Minibinder mutants against a SnoaL-like domain protein

The site on this SnoaL-like domain protein is made mostly of strands, where aliphatic side chains lie among histidines and charged groups. A binder has to cover the nonpolar surface while leaving the polar groups with partners or access to water.

Target sequence: MTHQLNEMLDTLSKIDISNLDACKECFSPDLIWHYENAELPEQRGEVHGVEGLNLFFQRVLNTQNYSLNVEVIHAHPVGDELLLMHTRNRTSWCRREVEFDVALIWRFEGSRVVEVWDVPAVTSGMRILSDNSSEKSHTNTLGTNASKHCK

Starting minibinder, 69 residues: MSEKEKEEAKKLLEEVQEEAKKAKNIHQAAYLYVKAELILEKYPDAVNVTIKFEYKEGRLSLYIIIIER

Predicted structure:
Amino acid sequence: MTHQLNEMLDTLSKIDISNLDACKECFSPDLIWHYENAELPEQRGEVHGVEGLNLFFQRVLNTQNYSLNVEVIHAHPVGDELLLMHTRNRTSWCRREVEFDVALIWRFEGSRVVEVWDVPAVTSGMRILSDNSSEKSHTNTLGTNASKHCK
Amino acid sequence: MSEKEKEEAKKLLEEVQEEAKKAKNIHQAAYLYVKAELILEKYPDAVNVTIKFEYKEGRLSLYIIIIER
Repeated sequence: MTHQLNEMLDTLSKIDISNLDACKECFSPDLIWHYENAELPEQRGEVHGVEGLNLFFQRVLNTQNYSLNVEVIHAHPVGDELLLMHTRNRTSWCRREVEFDVALIWRFEGSRVVEVWDVPAVTSGMRILSDNSSEKSHTNTLGTNASKHCK
Repeated sequence: MSEKEKEEAKKLLEEVQEEAKKAKNIHQAAYLYVKAELILEKYPDAVNVTIKFEYKEGRLSLYIIIIER
């Protein structure tokens, strides 16, 4: 086990996505966080710096009623700079419990995260674990103004 | 595990392997890795594979090696 890998794992153990301001030292000031959707390429973006990333995750977690649970399935060091990670996320969204898989690539310089690719596999891996939002019978009244908001 | 399920798993993994040869950027490789893992989870004893990675000059390459018995 290389010294670099031990530093990677130590850094990741300190990261709390619900409070990134408390773990700023885990990140480069030049941090870039990419979120990519390989199946919907138009839904991609970048967040620069830990302050911006904290605001981004606060918004995301708020829409999920802070129910996000992340389980690491596999983590693979690749070369001296990368940690490739497969996670399984569970969250509450629109009165549904959903589960989906994510590919994450963490790039390090020393003990600091400098770049991340956050690649959800939602179309091919999303599972509905419970659904309290469904109607008990089919009706044509389902199409209300409540469109794509939580129902 | 039926022979039908073994053939389906092999076909799906070979498709991922072909896509991996064409992947040009790091997020495509990461996505294909998880896709392969999901196939293996769906068909847990159907095929025996090794998944290997190479990171060189800013490129991540993914290799899926189907192991014969």

Binder helix 2 supplies most of the starting interface, running from I26, against target I105 and W117, to E41, paired with target R88. Binder F53 and Y55 on strand 1 and L60 on strand 2 gather around target V78. All structures and shifts in binding described here are computed predictions, with no measurement to confirm them. Each mutant is made from and compared with the incumbent, the best design so far.

1. E41Q with Y55M makes predicted binding much weaker. In the incumbent, binder E41 forms a salt bridge with target R88, and binder Y55 rests on target V78, E81 and L82. The mutant cannot be placed reliably on the target. Losing the charge, the aromatic ring or both could be responsible, and the starting design stays.

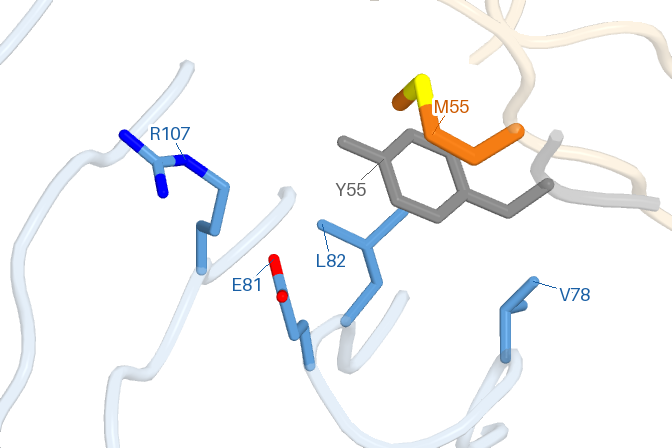
Binder Y55M, with the old side chain in gray, the new one in orange, and target V78, E81, L82 and R107 in blue. Here and below, any dashes link polar atoms that lie close in one sampled model; the description keeps to bonds found in a majority of the models.

2. With V34T, in the middle of helix 2, predicted binding is much weaker. Valine sits against target H86 and A103, whereas threonine touches target V122 instead. The two are similar in size, so the likely cost is a hydroxyl where a methyl group was packed. A new hydrogen bond from binder H27 to target E36 does not compensate, and valine is kept.

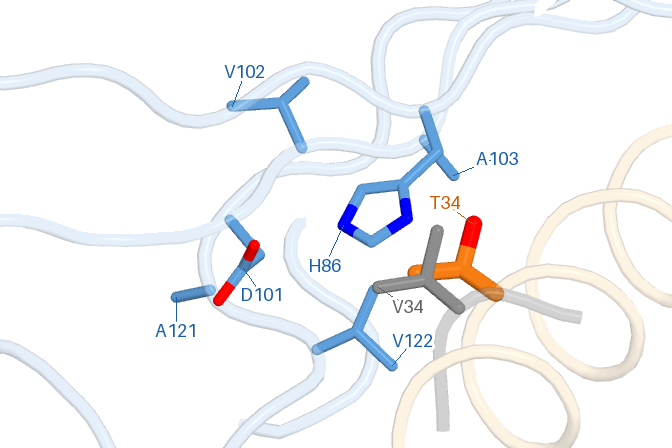
Binder V34T among target H86, A103, A121 and V122.

3. I26W also gives much weaker predicted binding and is dropped. The isoleucine, early in helix 2, lies against target I105 and W117, and no dependable bound arrangement emerges for the mutant. Both side chains are hydrophobic, which suggests that the size or shape of the indole is the difficulty.

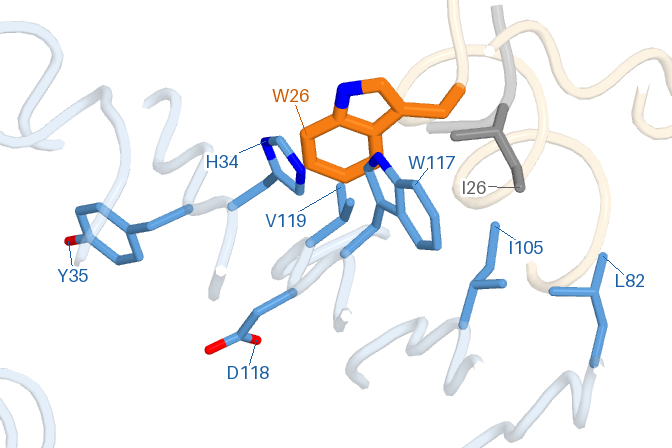
Binder I26W with target L82, I105, W117 and V119.

4. Predicted binding is far weaker for A30Q. The alanine methyl on helix 2 meets target I105, while the mutant's position on the target is uncertain. A longer side chain probably lacks room where the helix comes this close to the strands. Alanine stays.

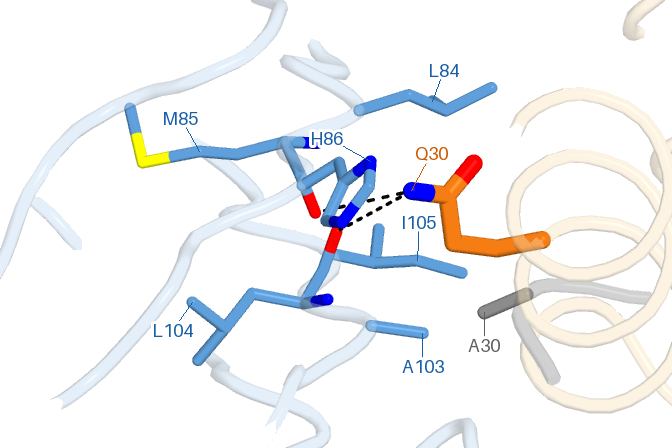
Binder A30Q beside target L84, H86, A103 and I105.

5. Y31E with F53N leaves predicted binding about the same. Binder Y31 contacts target A38, E39, V119 and A121 and hydrogen-bonds to E39; glutamate touches only target V122. At binder position 53, asparagine keeps contact with target V78 and L84 and trades packing against target H76 for a hydrogen bond. Binder E37 also gains a hydrogen bond to target H86. The new bonds may offset lost packing, but the incumbent is not displaced.

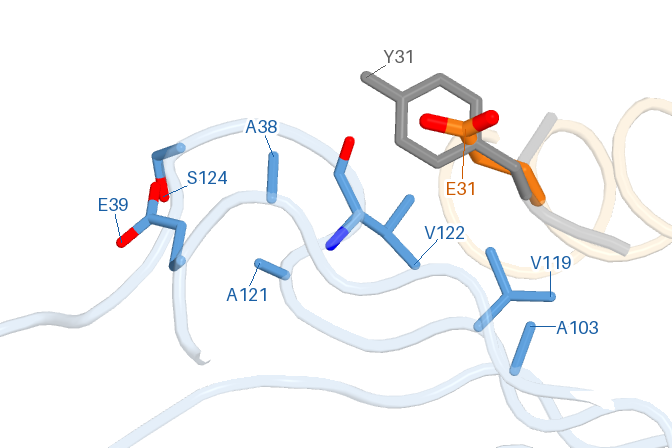
Binder Y31E near target A38, E39, V119 and V122.

6. The pair Y33K and F53A weakens predicted binding greatly and is discarded. Both original rings lie against target H76 and L84, with binder Y33 also hydrogen-bonding to that histidine and binder F53 reaching target V78. The mutant has no trustworthy placement. Removing two rings from one patch plausibly leaves it poorly covered, though their shares cannot be separated.

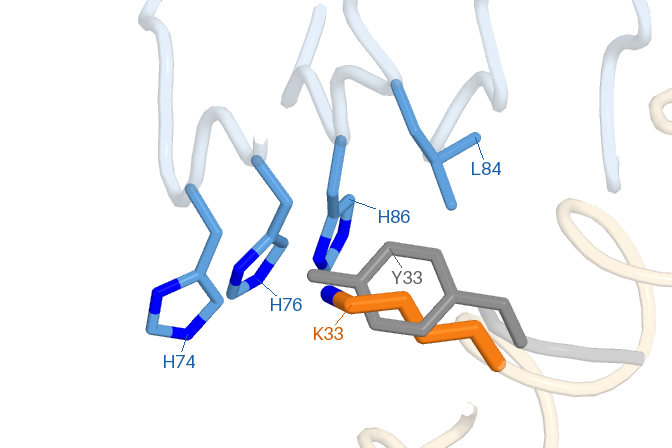
Binder Y33K, laid onto the earlier design's pose, with target H74, H76, L84 and H86.

7. For Y31S, predicted binding is essentially unchanged. Serine gives up the tyrosine's packing and its hydrogen bond to target E39, and only grazes target A103, V119 and V122. Binder H27 gains a hydrogen bond to target E36 and contact with target V119. The ring appears dispensable, perhaps because this neighbor compensates. The starting design remains the incumbent.

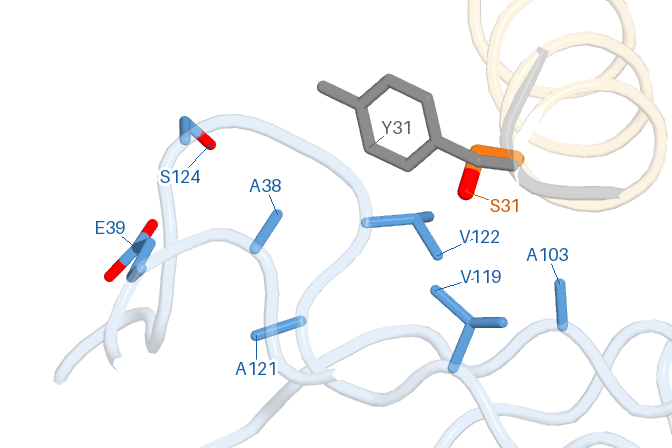
Binder Y31S with target E39, A103, V119 and V122.

8. H27E together with F53L makes predicted binding stronger. Binder H27 leans on target E36, whereas the glutamate lies along target W117 and V119. Leucine retains the phenylalanine's contacts with target H76 and V78, though not L84 in this model, and binder Y31 loses its hydrogen bond to target E39. A better fit at either changed position could explain the gain. Both changes are carried forward.

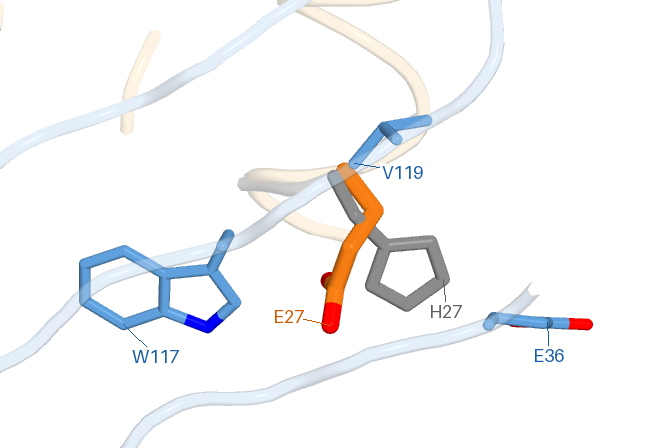
Binder H27E beside target E36, W117 and V119.

9. Against the new incumbent, A30F shows much weaker predicted binding. Where alanine touches target I105, phenylalanine also reaches target L84, M85, A103 and L104. Binder L60 gains target L84, but binder E27, Y33 and L53 lose target V119, L84 and V78, respectively. The ring seems to pry the surrounding interface apart, consistent with the shortage of room inferred from A30Q. Alanine is retained.

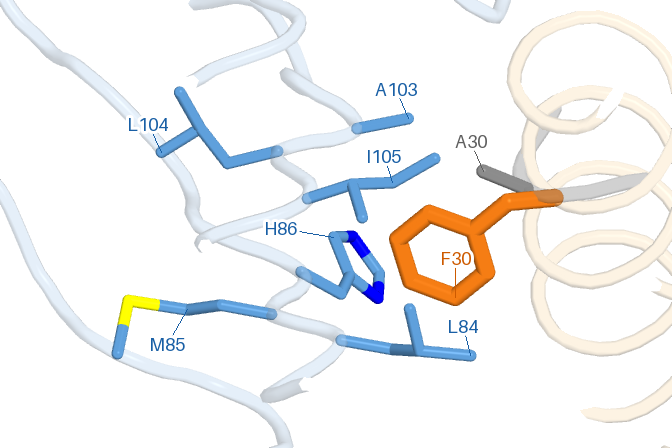
Binder A30F among target L84, M85, A103, L104 and I105.

10. Y55K weakens predicted binding. Lysine forms a salt bridge with target E81 and still touches target L82, but lacks the tyrosine's contact with target V78. Binder E37 gains a hydrogen bond to target H86. A charge pair that competes with water may be worth less here than the broad tyrosine side chain, which stays.

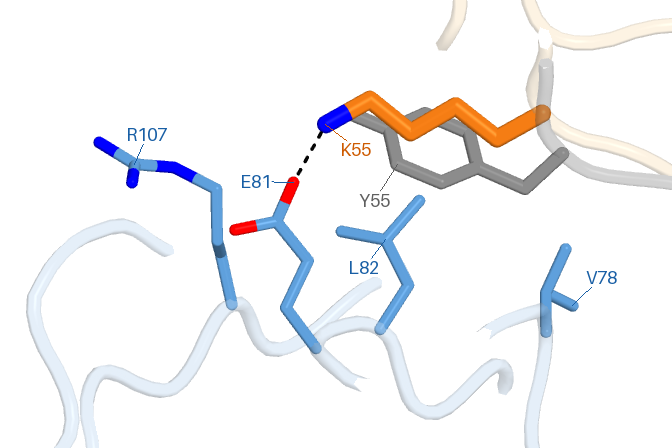
Binder Y55K with target V78, E81, L82 and R107.

11. Combining Y33V and E41R makes predicted binding much weaker. Valine keeps the tyrosine's contact with target L84 but loses target H76. Arginine replaces the salt bridge to target R88 with a positive charge close to it. Lost packing and repulsion may both contribute, despite new hydrogen bonds from binder E37 to target H76 and H86. Neither change is kept.

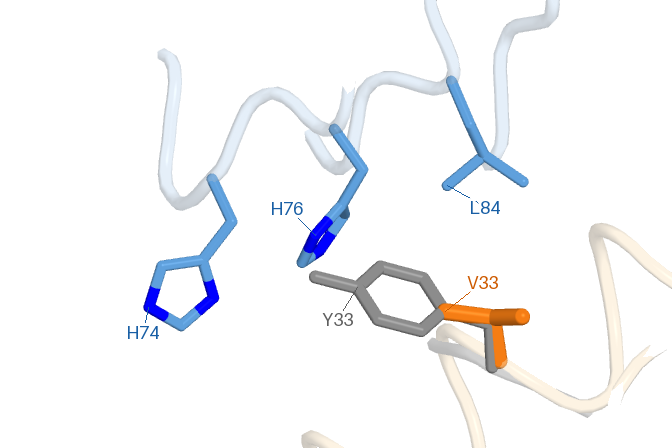
Binder Y33V beside target H74, H76 and L84.

12. Predicted binding is weaker with E27K and E41R. Lysine keeps the contacts with target W117 and V119 and adds a salt bridge to target E36. Arginine settles against target I73, without the glutamate's bridge to target R88, and binder Y33 gains packing and a hydrogen bond with target H74. The incumbent holds. The lost bridge is a reasonable suspect, although no mutant so far changes binder E41 alone.

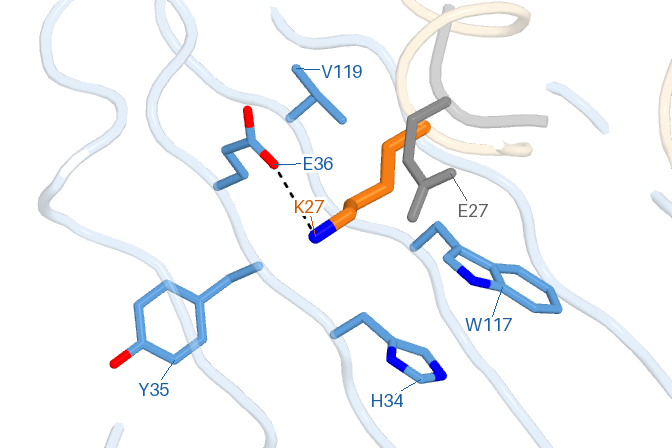
Binder E27K near target E36, W117 and V119.

13. E37D, on helix 2, gives stronger predicted binding. Glutamate simply rests against target H74, while aspartate touches and hydrogen-bonds to both target H74 and H86. Binder E27 also gains contact with target E36. The charge is the same, so the benefit probably comes from a shorter, less flexible side chain holding its carboxylate between the histidines. This mutant becomes the incumbent.

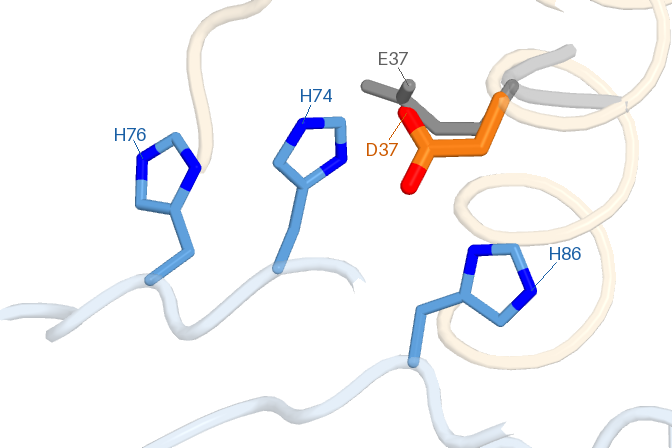
Binder E37D with target H74, H76 and H86.

14. With L53F and Y55F, predicted binding is far weaker. In this incumbent binder L53 touches target H76, V78 and L84, and phenylalanine does the same. At binder position 55, removing the hydroxyl keeps contact with target L82 but loses target E81. That small difference does not readily explain so large an effect. Both changes are set aside.

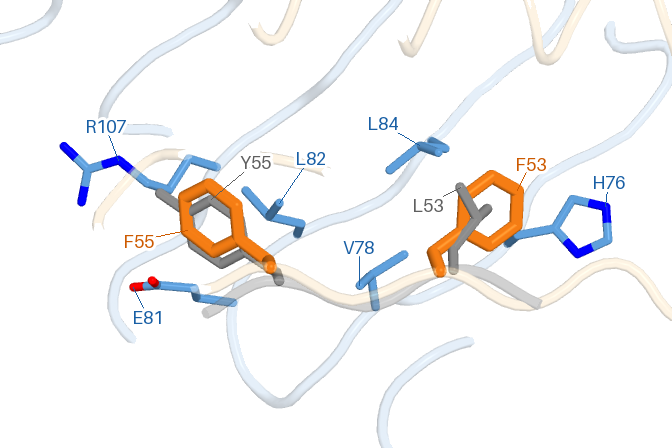
Binder L53F and Y55F with target H76, V78, E81, L82 and L84.

15. D37F plus L38E yields much weaker predicted binding. Phenylalanine touches target H74 but cannot make the aspartate's hydrogen bonds to the histidines. Binder L38 now lies against target H86; its replacement hydrogen-bonds to target S124 but brings a negative charge near target D101. Either the lost bonds or the repulsion could be costly, and the incumbent stands.

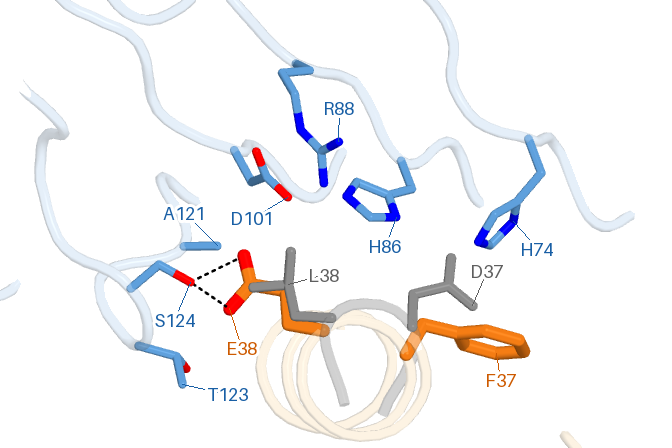
Binder L38E and D37F among target H74, H86, D101 and S124.

16. L53T makes no clear difference to predicted binding. Threonine keeps the leucine's contacts with target H76 and V78, loses target L84 and adds a hydrogen bond to the histidine. As with asparagine in mutant 5, a polar bond may balance reduced nonpolar contact. Leucine remains.

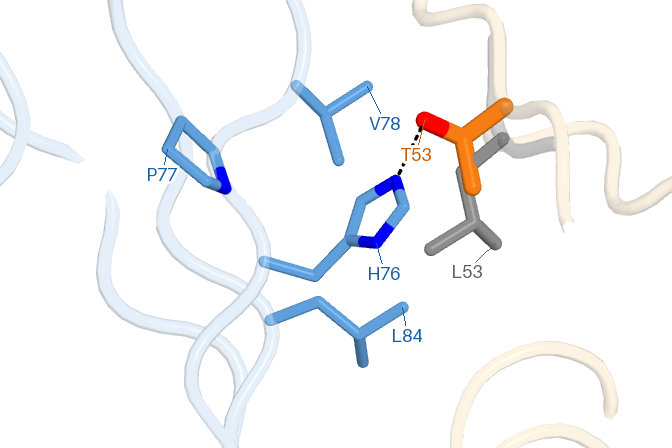
Binder L53T beside target H76, V78 and L84.

17. M1P with Y31K strengthens predicted binding. Binder position 1 is in a loop and has no consistent target contact before or after. At binder position 31, tyrosine by now touches only target A121, whereas lysine forms a salt bridge with target E36 and lies against target V119. Binder Y55 gains contact with target R107, and binder E27 no longer packs against target E36. The salt bridge is a plausible cause, but neither change is tested alone. Both are carried forward.

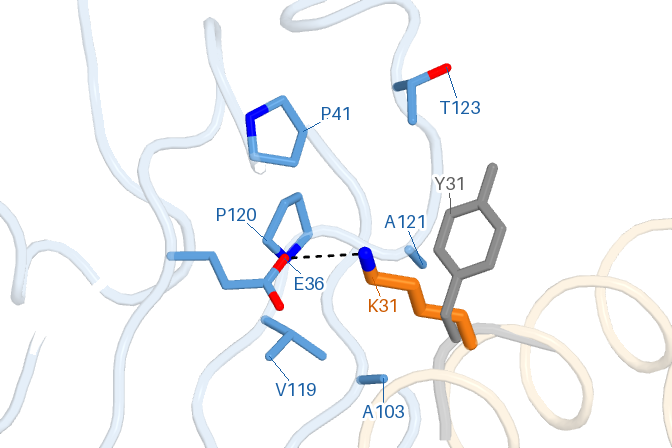
Binder Y31K with target E36, V119 and A121.

18. For Y33S with E54Y, predicted binding is much weaker. Binder Y33 covers target H76 and L84, while serine scarcely reaches the leucine. Binder position 54, on strand 1, only brushes target V78 with either side chain. Loss of the ring at position 33 is the likelier cause, in line with mutants 6 and 11, though each includes a second change. The incumbent is kept.

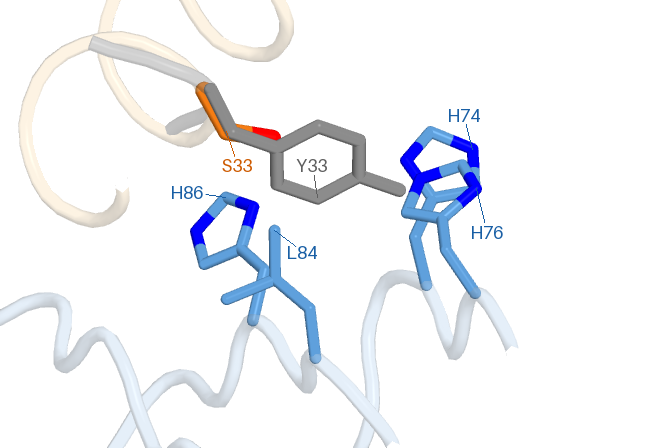
Binder Y33S near target H74, H76, L84 and H86.

The best design overall is mutant 17, which carries M1P, H27E, Y31K, E37D and F53L. Its predicted binding is much stronger than that of the starting design, and its interface is modelled with confidence.

Final sequence: PSEKEKEEAKKLLEEVQEEAKKAKNIEQAAKLYVKADLILEKYPDAVNVTIKLEYKEGRLSLYIIIIER

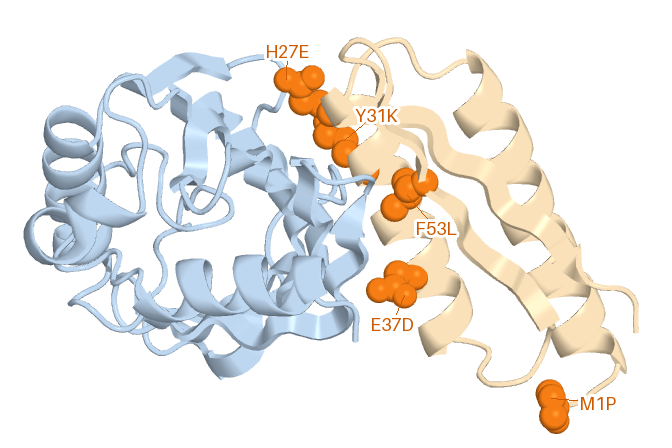
The whole final complex, with the target in pale blue, the binder in pale orange and the side chains that differ from the start as orange spheres.

Against this target, the predictions favor a helix with a closely fitted nonpolar face: binder I26 against target I105 and W117, a small A30 against target I105, and V34 against target H86, A103 and A121. They also favor binder Y33 over target H76 and L84, although that evidence comes from paired changes. On the binder's strands, Y55 is preferred against target V78, E81, L82 and R107, with L53 and the untested L60 also covering target V78. Binder position 53 accepts threonine about as well as leucine.

Around this face, the predictions favor polar groups of suitable reach and charge. The clearest case is binder D37, hydrogen-bonded to target H74 and H86. Binder E41 paired with target R88 and binder K31 paired with target E36 have support only from double mutants. So does binder E27, which lies along target W117 and V119 despite the like charge of target E36 nearby.

The changes to avoid, by the same predictions, are extra bulk at binder positions 26 and 30, a hydroxyl at 34 and replacement of Y55. With less certainty, so are loss of the ring at 33, a ring at 37, an acid at 38 near target D101 and a base at 41 near target R88. An added contact or salt bridge has to be weighed against the packing it displaces.